# Editing a minibinder against a Rhizobium DUF7674 protein

The target is a DUF7674 domain-containing protein from Rhizobium.

Target sequence: MSKDKTNQSSFEFDRSNMFEPLLEADPSFCGMWESFKRTYESDDDELPNYIALAELARHLVQNLETGNTNRFSAVFDVVERWHLTGDPYVKETATIGLLEDLQNTRLHRNTRPEDFLSWLQPETRIWWVKVQEFWTTGKLIR

Starting binder: MEEIEREEFVAFVKEFREVLDDLFEEYFEAKDSGDDSEDSEEILKALYKLYENLKEGYRELLFGQ

In silico complex, binder last:
């Protein structure tokens, strides 16, 4: 009997469970998550997680602007884990769904995307820079 | 390999994002001012559908070689 059948060689997160640790890190997002599920839950289709990530990005920017950053350390720990141990879908959506939205200056009124930098852990920071480079130069991320 | 097609696609994606951001801003400004029409929920769902399509385009550019 091999450890590989039950080992973390498979991914810790997939699209069905990626939000579980986030809701523990920031319980103030729970209401929006429940509303999202009610709106988009379907018998035949998986949840459109890009939409939930857009709502999360707006939530995080609003918290940044009001100084409510007490959960940010825990939130960005989850985001780091998404990038390290998520399946390809989770890794891609963490970058494209969340980080790219946090860089959207249209969401910011009194803050800037750079104000998130002190909260980013190493892997998240790598992907943050890659997204930023795409938007400033037009070069594809490889 | 069509490098020109890729640059045009990137330019399209940037332009589409700008239009979509304008539409979201108009939607939320109208909602904040009390213009809560019966179509409000359908408009928001349509905007998020376009948003999801935009994100799939980004995914193709960034990861889906």
């Amino acid at each position: 009997m091999s450890k590989d059948k039950t080992n973390q060689s498979s991914f810790e997160f997939d699209r069905s469970n990626m939000f579980e640790p986030l809701l523990e890190a920031d319980p103030s997002f729970c209401g929006m998550w429940e509303s999202f599920k009610r709106t988009y839950e379907s018998d035949d289709d998986e949840l459109p997680n890009y939409i939930a990530l857009a709502e999360l990005a707006r939530h995080l920017v609003q918290n940044l602007e009001t100084g409510n950053t007490n959960r940010f350390s825990a939130v960005f720990d989850v985001v780091e884990r998404w990038h390290l141990t998520g399946d390809p879908y989770v890794k891609e959506t963490a970058t494209i769904g969340l980080l790219e939205d946090l860089q959207n200056t249209r969401l910011h009124r009194n803050t800037r995307p750079e104000d998130f930098l002190s909260w980013l852990q190493p892997e998240t920071r790598i992907w943050w820079v890659k997204v930023q480079e795409f938007w400033t130069t037009g070069k594809l991320i490889r | 390999m069509e490098e020109i097609e890729r640059e045009e696609f990137v330019a399209f994606v940037k332009e589409f994002r700008e239009v979509l951001d304008d539409l979201f801003e108009e939607y939320f400004e109208a909602k904040d001012s009390g213009d809560d029409s019966e179509d409000s929920e359908e408009i928001l769902k349509a905007l998020y559908k376009l948003y999801e399509n935009l994100k799939e385009g980004y995914r193709e550019l960034l990861f889906g070689q």

Every structure and binding outcome here is computed rather than measured.

## 1. D21->P and D22->N

Binder D21 hydrogen-bonds to target N104 and touches target R106, with which binder D22 forms a salt bridge. True or false: these edits would cost some binding.

True, predicted binding falls. No reliable pose emerges, but proline may disrupt the first helix, and both edits remove charge that complements the arginine.

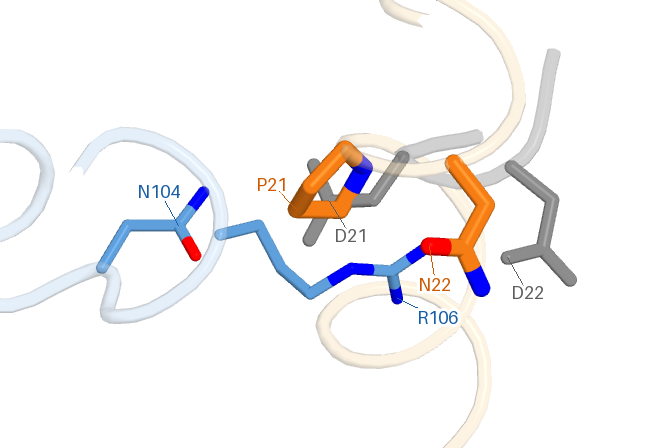
D21->P and D22->N, overlaid on the earlier pose near target N104 and R106, with old side chains gray, new ones orange and target residues blue. Throughout, dashed lines are the polar contacts of just the one model drawn; some don't hold up in repeat predictions, and the text doesn't count them.

## 2. R17->M and E56->S

Binder R17 pairs with target E100 and touches target N104 and W135; binder E56 grazes target Y50. How does this variant compare with the template, the best design so far?

Its predicted affinity falls short. M17 keeps only the tryptophan contact, and S56 has no steady partner. The lost salt bridge may contribute.

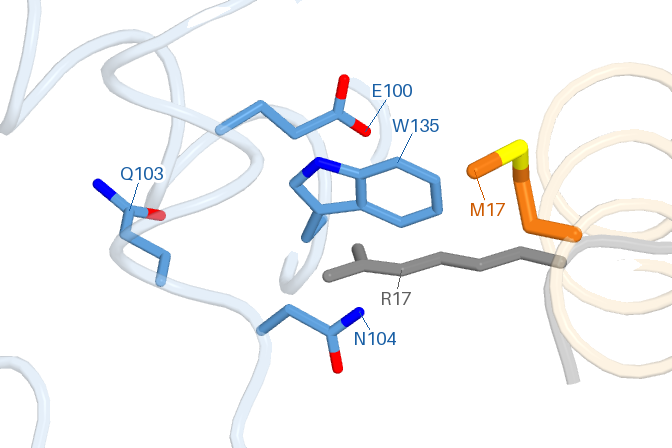
R17->M beside target E100, Q103, N104 and W135.

## 3. Y48->D and E56->D

On the binder's second helix, Y48 rests against target I51 and E56 brushes target Y50. Would this variant be preferred?

No, the template is predicted to bind better. D48 meets target P48, D56 makes no lasting contact, and binder K55 loses its salt bridge to target D101. New packing appears elsewhere, but a carboxylate may suit this nonpolar patch poorly.

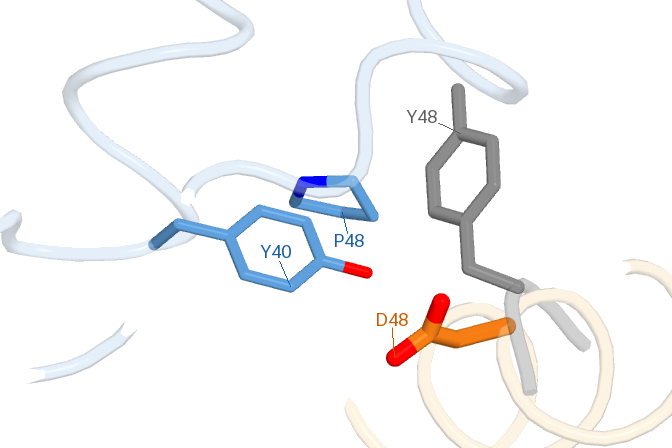
Y48->D near target Y40 and P48, with the old binder overlaid on the new pose.

## 4. R17->Y and E25->N

Binder R17 and E25 form salt bridges with target E100 and R106, respectively. Is this variant a tighter or a looser binder?

Far looser, by prediction, and without a dependable pose. Removing charge pairs at separate points along the first helix plausibly leaves it poorly anchored.

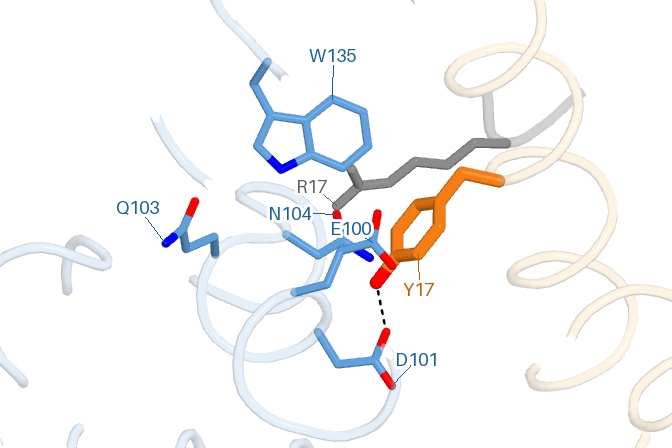
R17->Y among target E100, D101, Q103, N104 and W135.

## 5. K55->Y and F63->K

Binder K55 pairs with target E100 and D101, touches Y50 and hydrogen-bonds to the I96 backbone. Binder F63 lies against target E92, T95, I96 and W127. What is the net effect on binding?

A predicted loss. The pose shifts, Y55 touches target E92 and I96, and K63 finds no steady partner. Tyrosine probably cannot replace lysine's charge beside the target's acids, though either edit could be responsible.

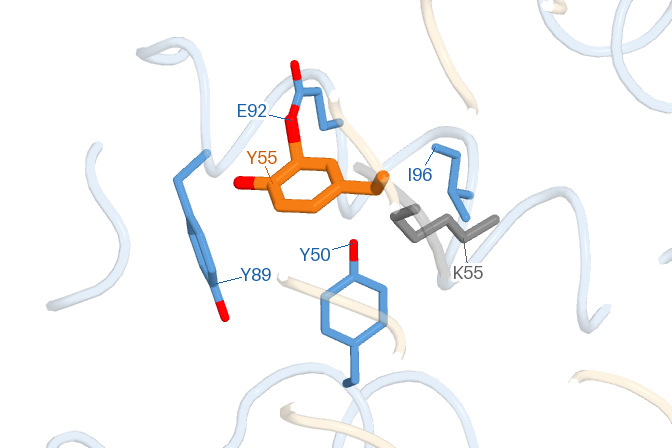
K55->Y near target Y50, Y89, E92 and I96, with the old binder overlaid on the new pose.

## 6. E18->F and E52->D

Binder E18 forms a salt bridge with target R106, while binder E52 just reaches target P48. True or false: these edits would weaken binding.

False; predicted binding improves, and this variant becomes the template. F18 leans on target W135. D52 sits against target P48 and Y50, hydrogen-bonding to the latter's backbone. The shorter acid may fit the start of that target helix while phenylalanine adds aromatic packing, but neither edit is tested alone.

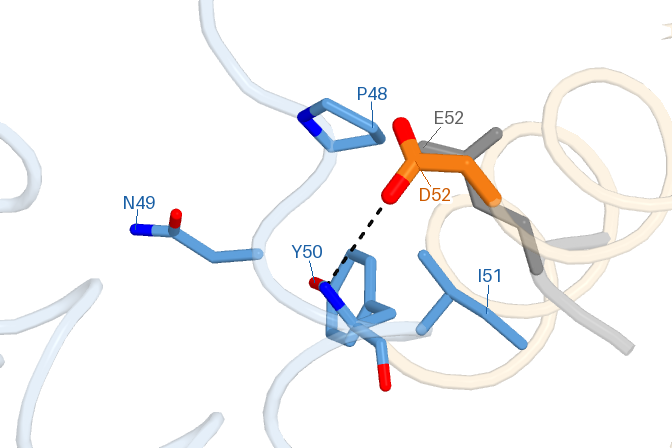
E52->D beside target P48, N49, Y50 and I51.

## 7. F18->Y and E56->V

Binder F18 touches target W135, and binder E56 now hydrogen-bonds to target Y50. How does this variant measure up to the template?

It falls short in predicted affinity. Y18 only grazes target R106, V56 has no stable contact, and binder D52 loses its backbone hydrogen bond. Weakened polar contacts around target Y50 are a plausible cause.

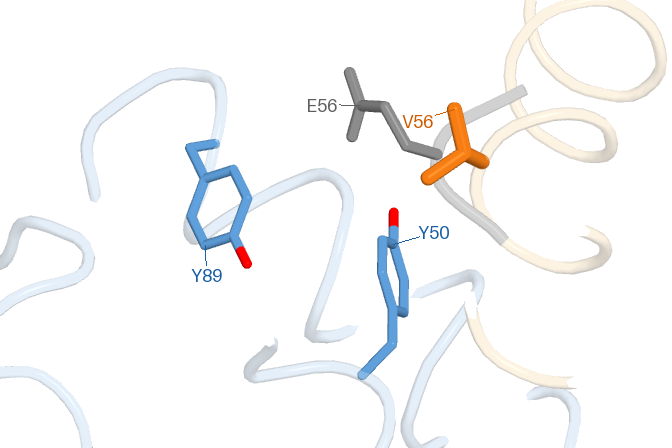
E56->V near target Y50 and Y89.

## 8. Y48->A and F63->R

Binder Y48 contacts target I51; binder F63 contacts target E92, I96 and I141. Would this variant be the better choice for engaging the target?

Yes, it is predicted to bind far better, and both edits carry forward. A48 nestles against target Y40, P48 and I51. R63 forms a salt bridge with target E92, and its backbone hydrogen-bonds to target R142. Alanine may allow a closer approach while arginine secures the helix end; their shares of the gain are unknown.

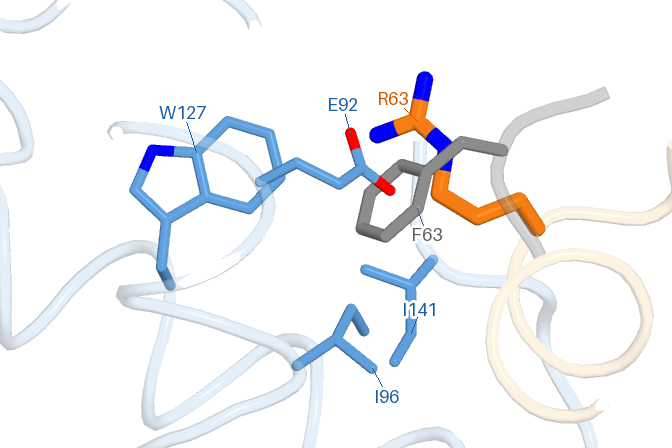
F63->R among target E92, I96, W127 and I141.

## 9. L44->I and Y58->F

The backbone of binder L44 hydrogen-bonds to target Y40, and binder Y58 hydrogen-bonds to target E100. Does this variant bind more tightly or more loosely?

More tightly, as modelled, so it becomes the template. I44 skims target Y40, F58 lies against target E100 and W135, and binder Y27 gains a hydrogen bond to target E55. A ring without a hydroxyl may settle better beside the tryptophan, though I44 could also contribute.

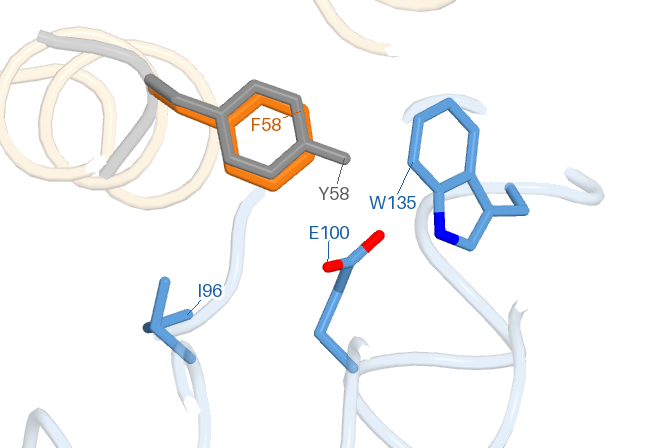
Y58->F beside target I96, E100 and W135.

## 10. V13->G and R59->M

Binder V13 rests on target F134 and W135. Binder R59 touches target I96 and pairs with target E92. What do these edits do to binding overall?

They bring a predicted net loss. G13 scarcely reaches the tryptophan, while M59 keeps the packing without the salt bridge. Glycine is a likely culprit, since it removes nonpolar bulk and tends to loosen helices.

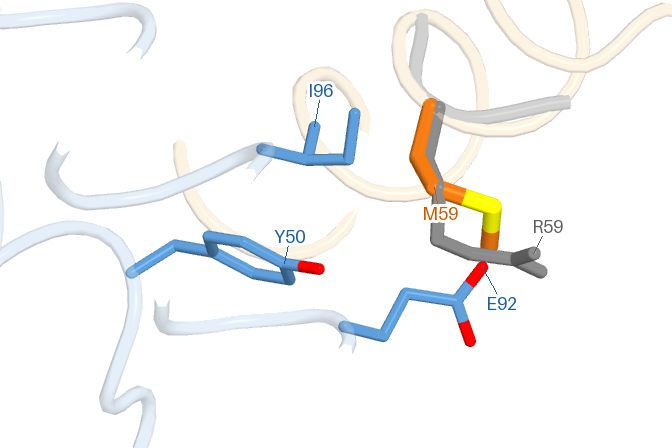
R59->M near target Y50, E92 and I96.

## 11. D36->K and D39->E

Neither D36, in the binder's loop, nor D39, in its second helix, steadily contacts the target. True or false: these edits would sacrifice binding.

False; predicted binding is about the same, and the template stays. Neither new side chain engages the target, which probably explains the tolerance.

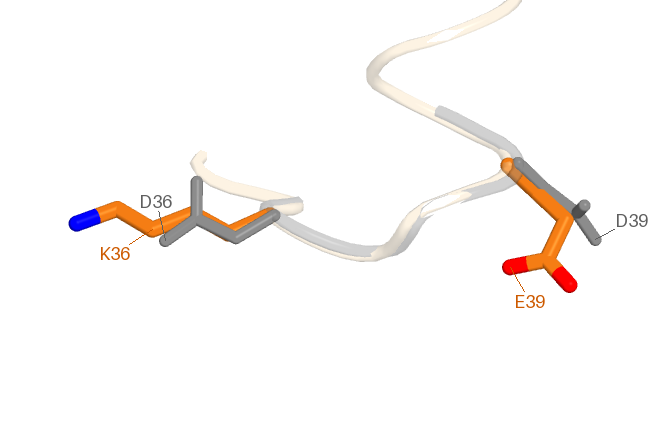
D36->K and D39->E, with no target residue close enough to draw.

## 12. K55->A and R59->P

Binder K55 bridges to target E100 and D101, binder R59 bridges to target E92, and both touch target I96. How does this variant's affinity compare with the template's?

It is predicted to fall far short, with no trustworthy pose. Both positive charges disappear and proline may distort the second helix, so lost contacts and lost structure could both matter.

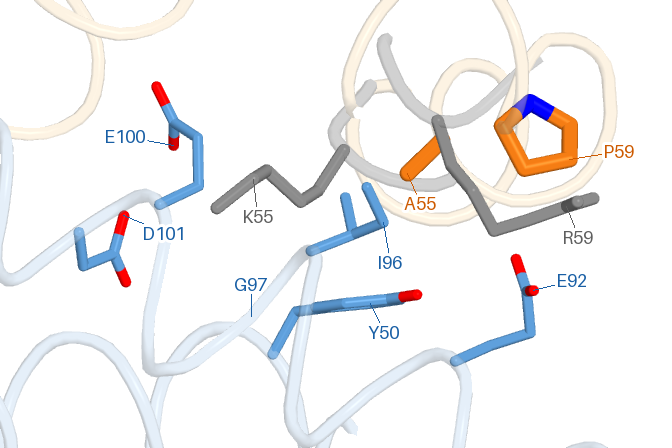
K55->A and R59->P, overlaid on the earlier pose near target Y50, E92, I96, G97, E100 and D101.

## 13. F18->E and G57->Y

Binder F18 now only brushes target R106, and binder G57 has no steady target contact. Would this variant be preferred over the template?

No; neither is predicted to bind appreciably better, so the template stays. E18 regains its salt bridge with that arginine, while Y57 finds no partner. Phenylalanine at 18 therefore seems dispensable here.

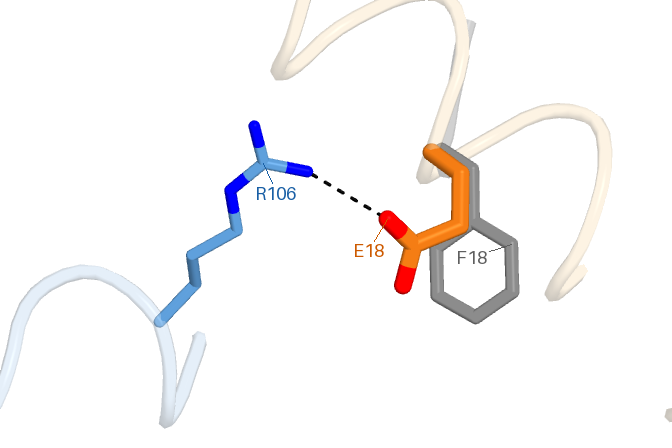
F18->E beside target R106.

## 14. E25->D and R59->M

Binder E25 pairs with target R106, and binder R59 with target E92. Is this variant tighter or looser?

Neither; predicted affinity roughly matches the template, which is kept. D25 preserves its salt bridge, and M59 still lies against target E92 and I96. Packing may be enough at 59, which points toward glycine as the problem in variant 10.

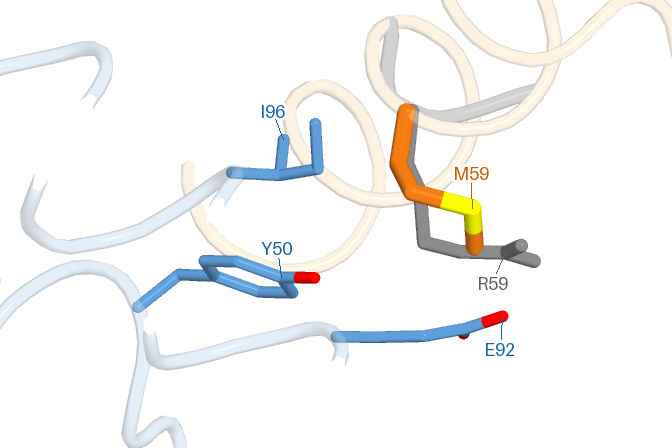
R59->M beside target Y50, E92 and I96.

## 15. D32->Q and R59->M

Binder D32 has no regular partner on the target; binder R59 contacts target E92 and I96. What is the net effect of this pair?

Essentially none is predicted, and the template stands. Q32 remains uninvolved and M59 retains the packing, again suggesting that charge at 59 is optional.

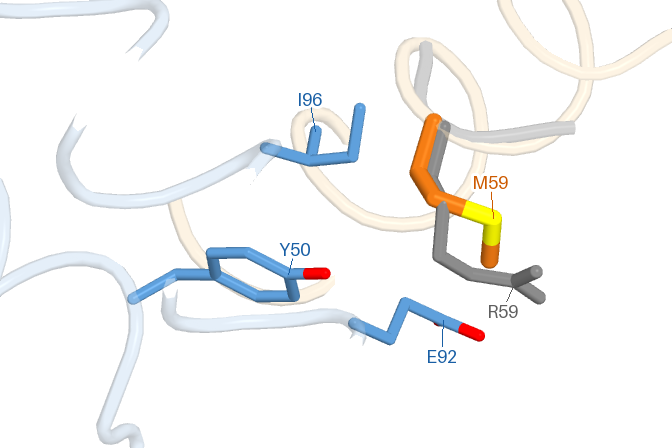
R59->M with target Y50, E92 and I96.

## 16. D22->E and D32->E

Binder D22 forms a salt bridge with target R106, while binder D32 makes no lasting contact. True or false: lengthening both acids would cost binding.

False; predicted binding holds about level, and neither edit is kept. E22 maintains the salt bridge and E32 stays free, perhaps because only the former faces a flexible, oppositely charged partner.

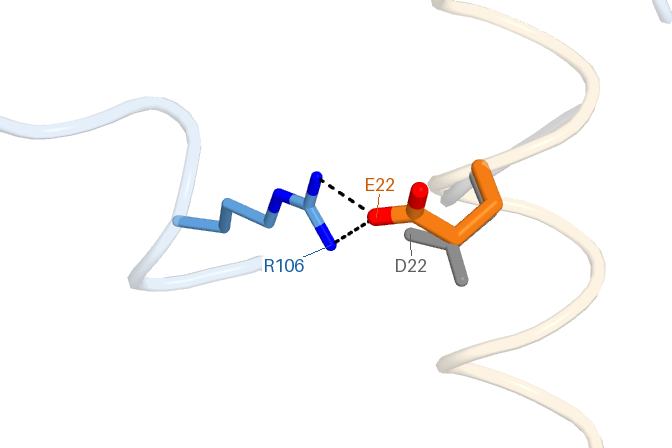
D22->E beside target R106.

## What the target wants

The best design is variant 9, predicted to bind far better than the start. It carries E18->F, L44->I, Y48->A, E52->D, Y58->F and F63->R.

Final binder: MEEIEREEFVAFVKEFRFVLDDLFEEYFEAKDSGDDSEDSEEIIKALAKLYDNLKEGFRELLRGQ

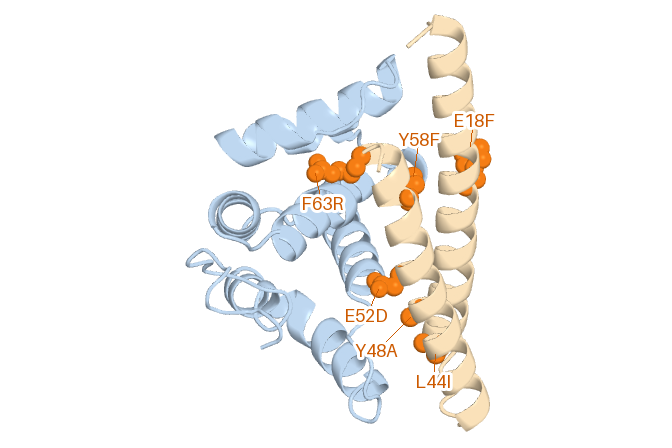
The final complex, with the target pale blue, the binder pale orange and side chains that differ from the start as orange spheres.

The predictions favor complementary charges: binder R17 and K55 facing target E100 and D101, binder R63 facing target E92, and acids at binder 21, 22 and 25 around target R106. Either acid length appears acceptable at 22 and 25.

They also favor nonpolar side chains at binder 9, 10, 13, 58 and 62 against target F134 and W135, with binder F24, Y27 and Y51 covering target I51 and its neighbors. Near target Y50 and I51, the preferred binder combination is small A48, short acidic D52 and a retained E56. Position 59 accepts arginine or methionine.

Because edits come in pairs, individual preferences remain inferences. The predictions argue against helical prolines, glycine at 13, aspartate at 48, and uncharged replacements at 17 or 55.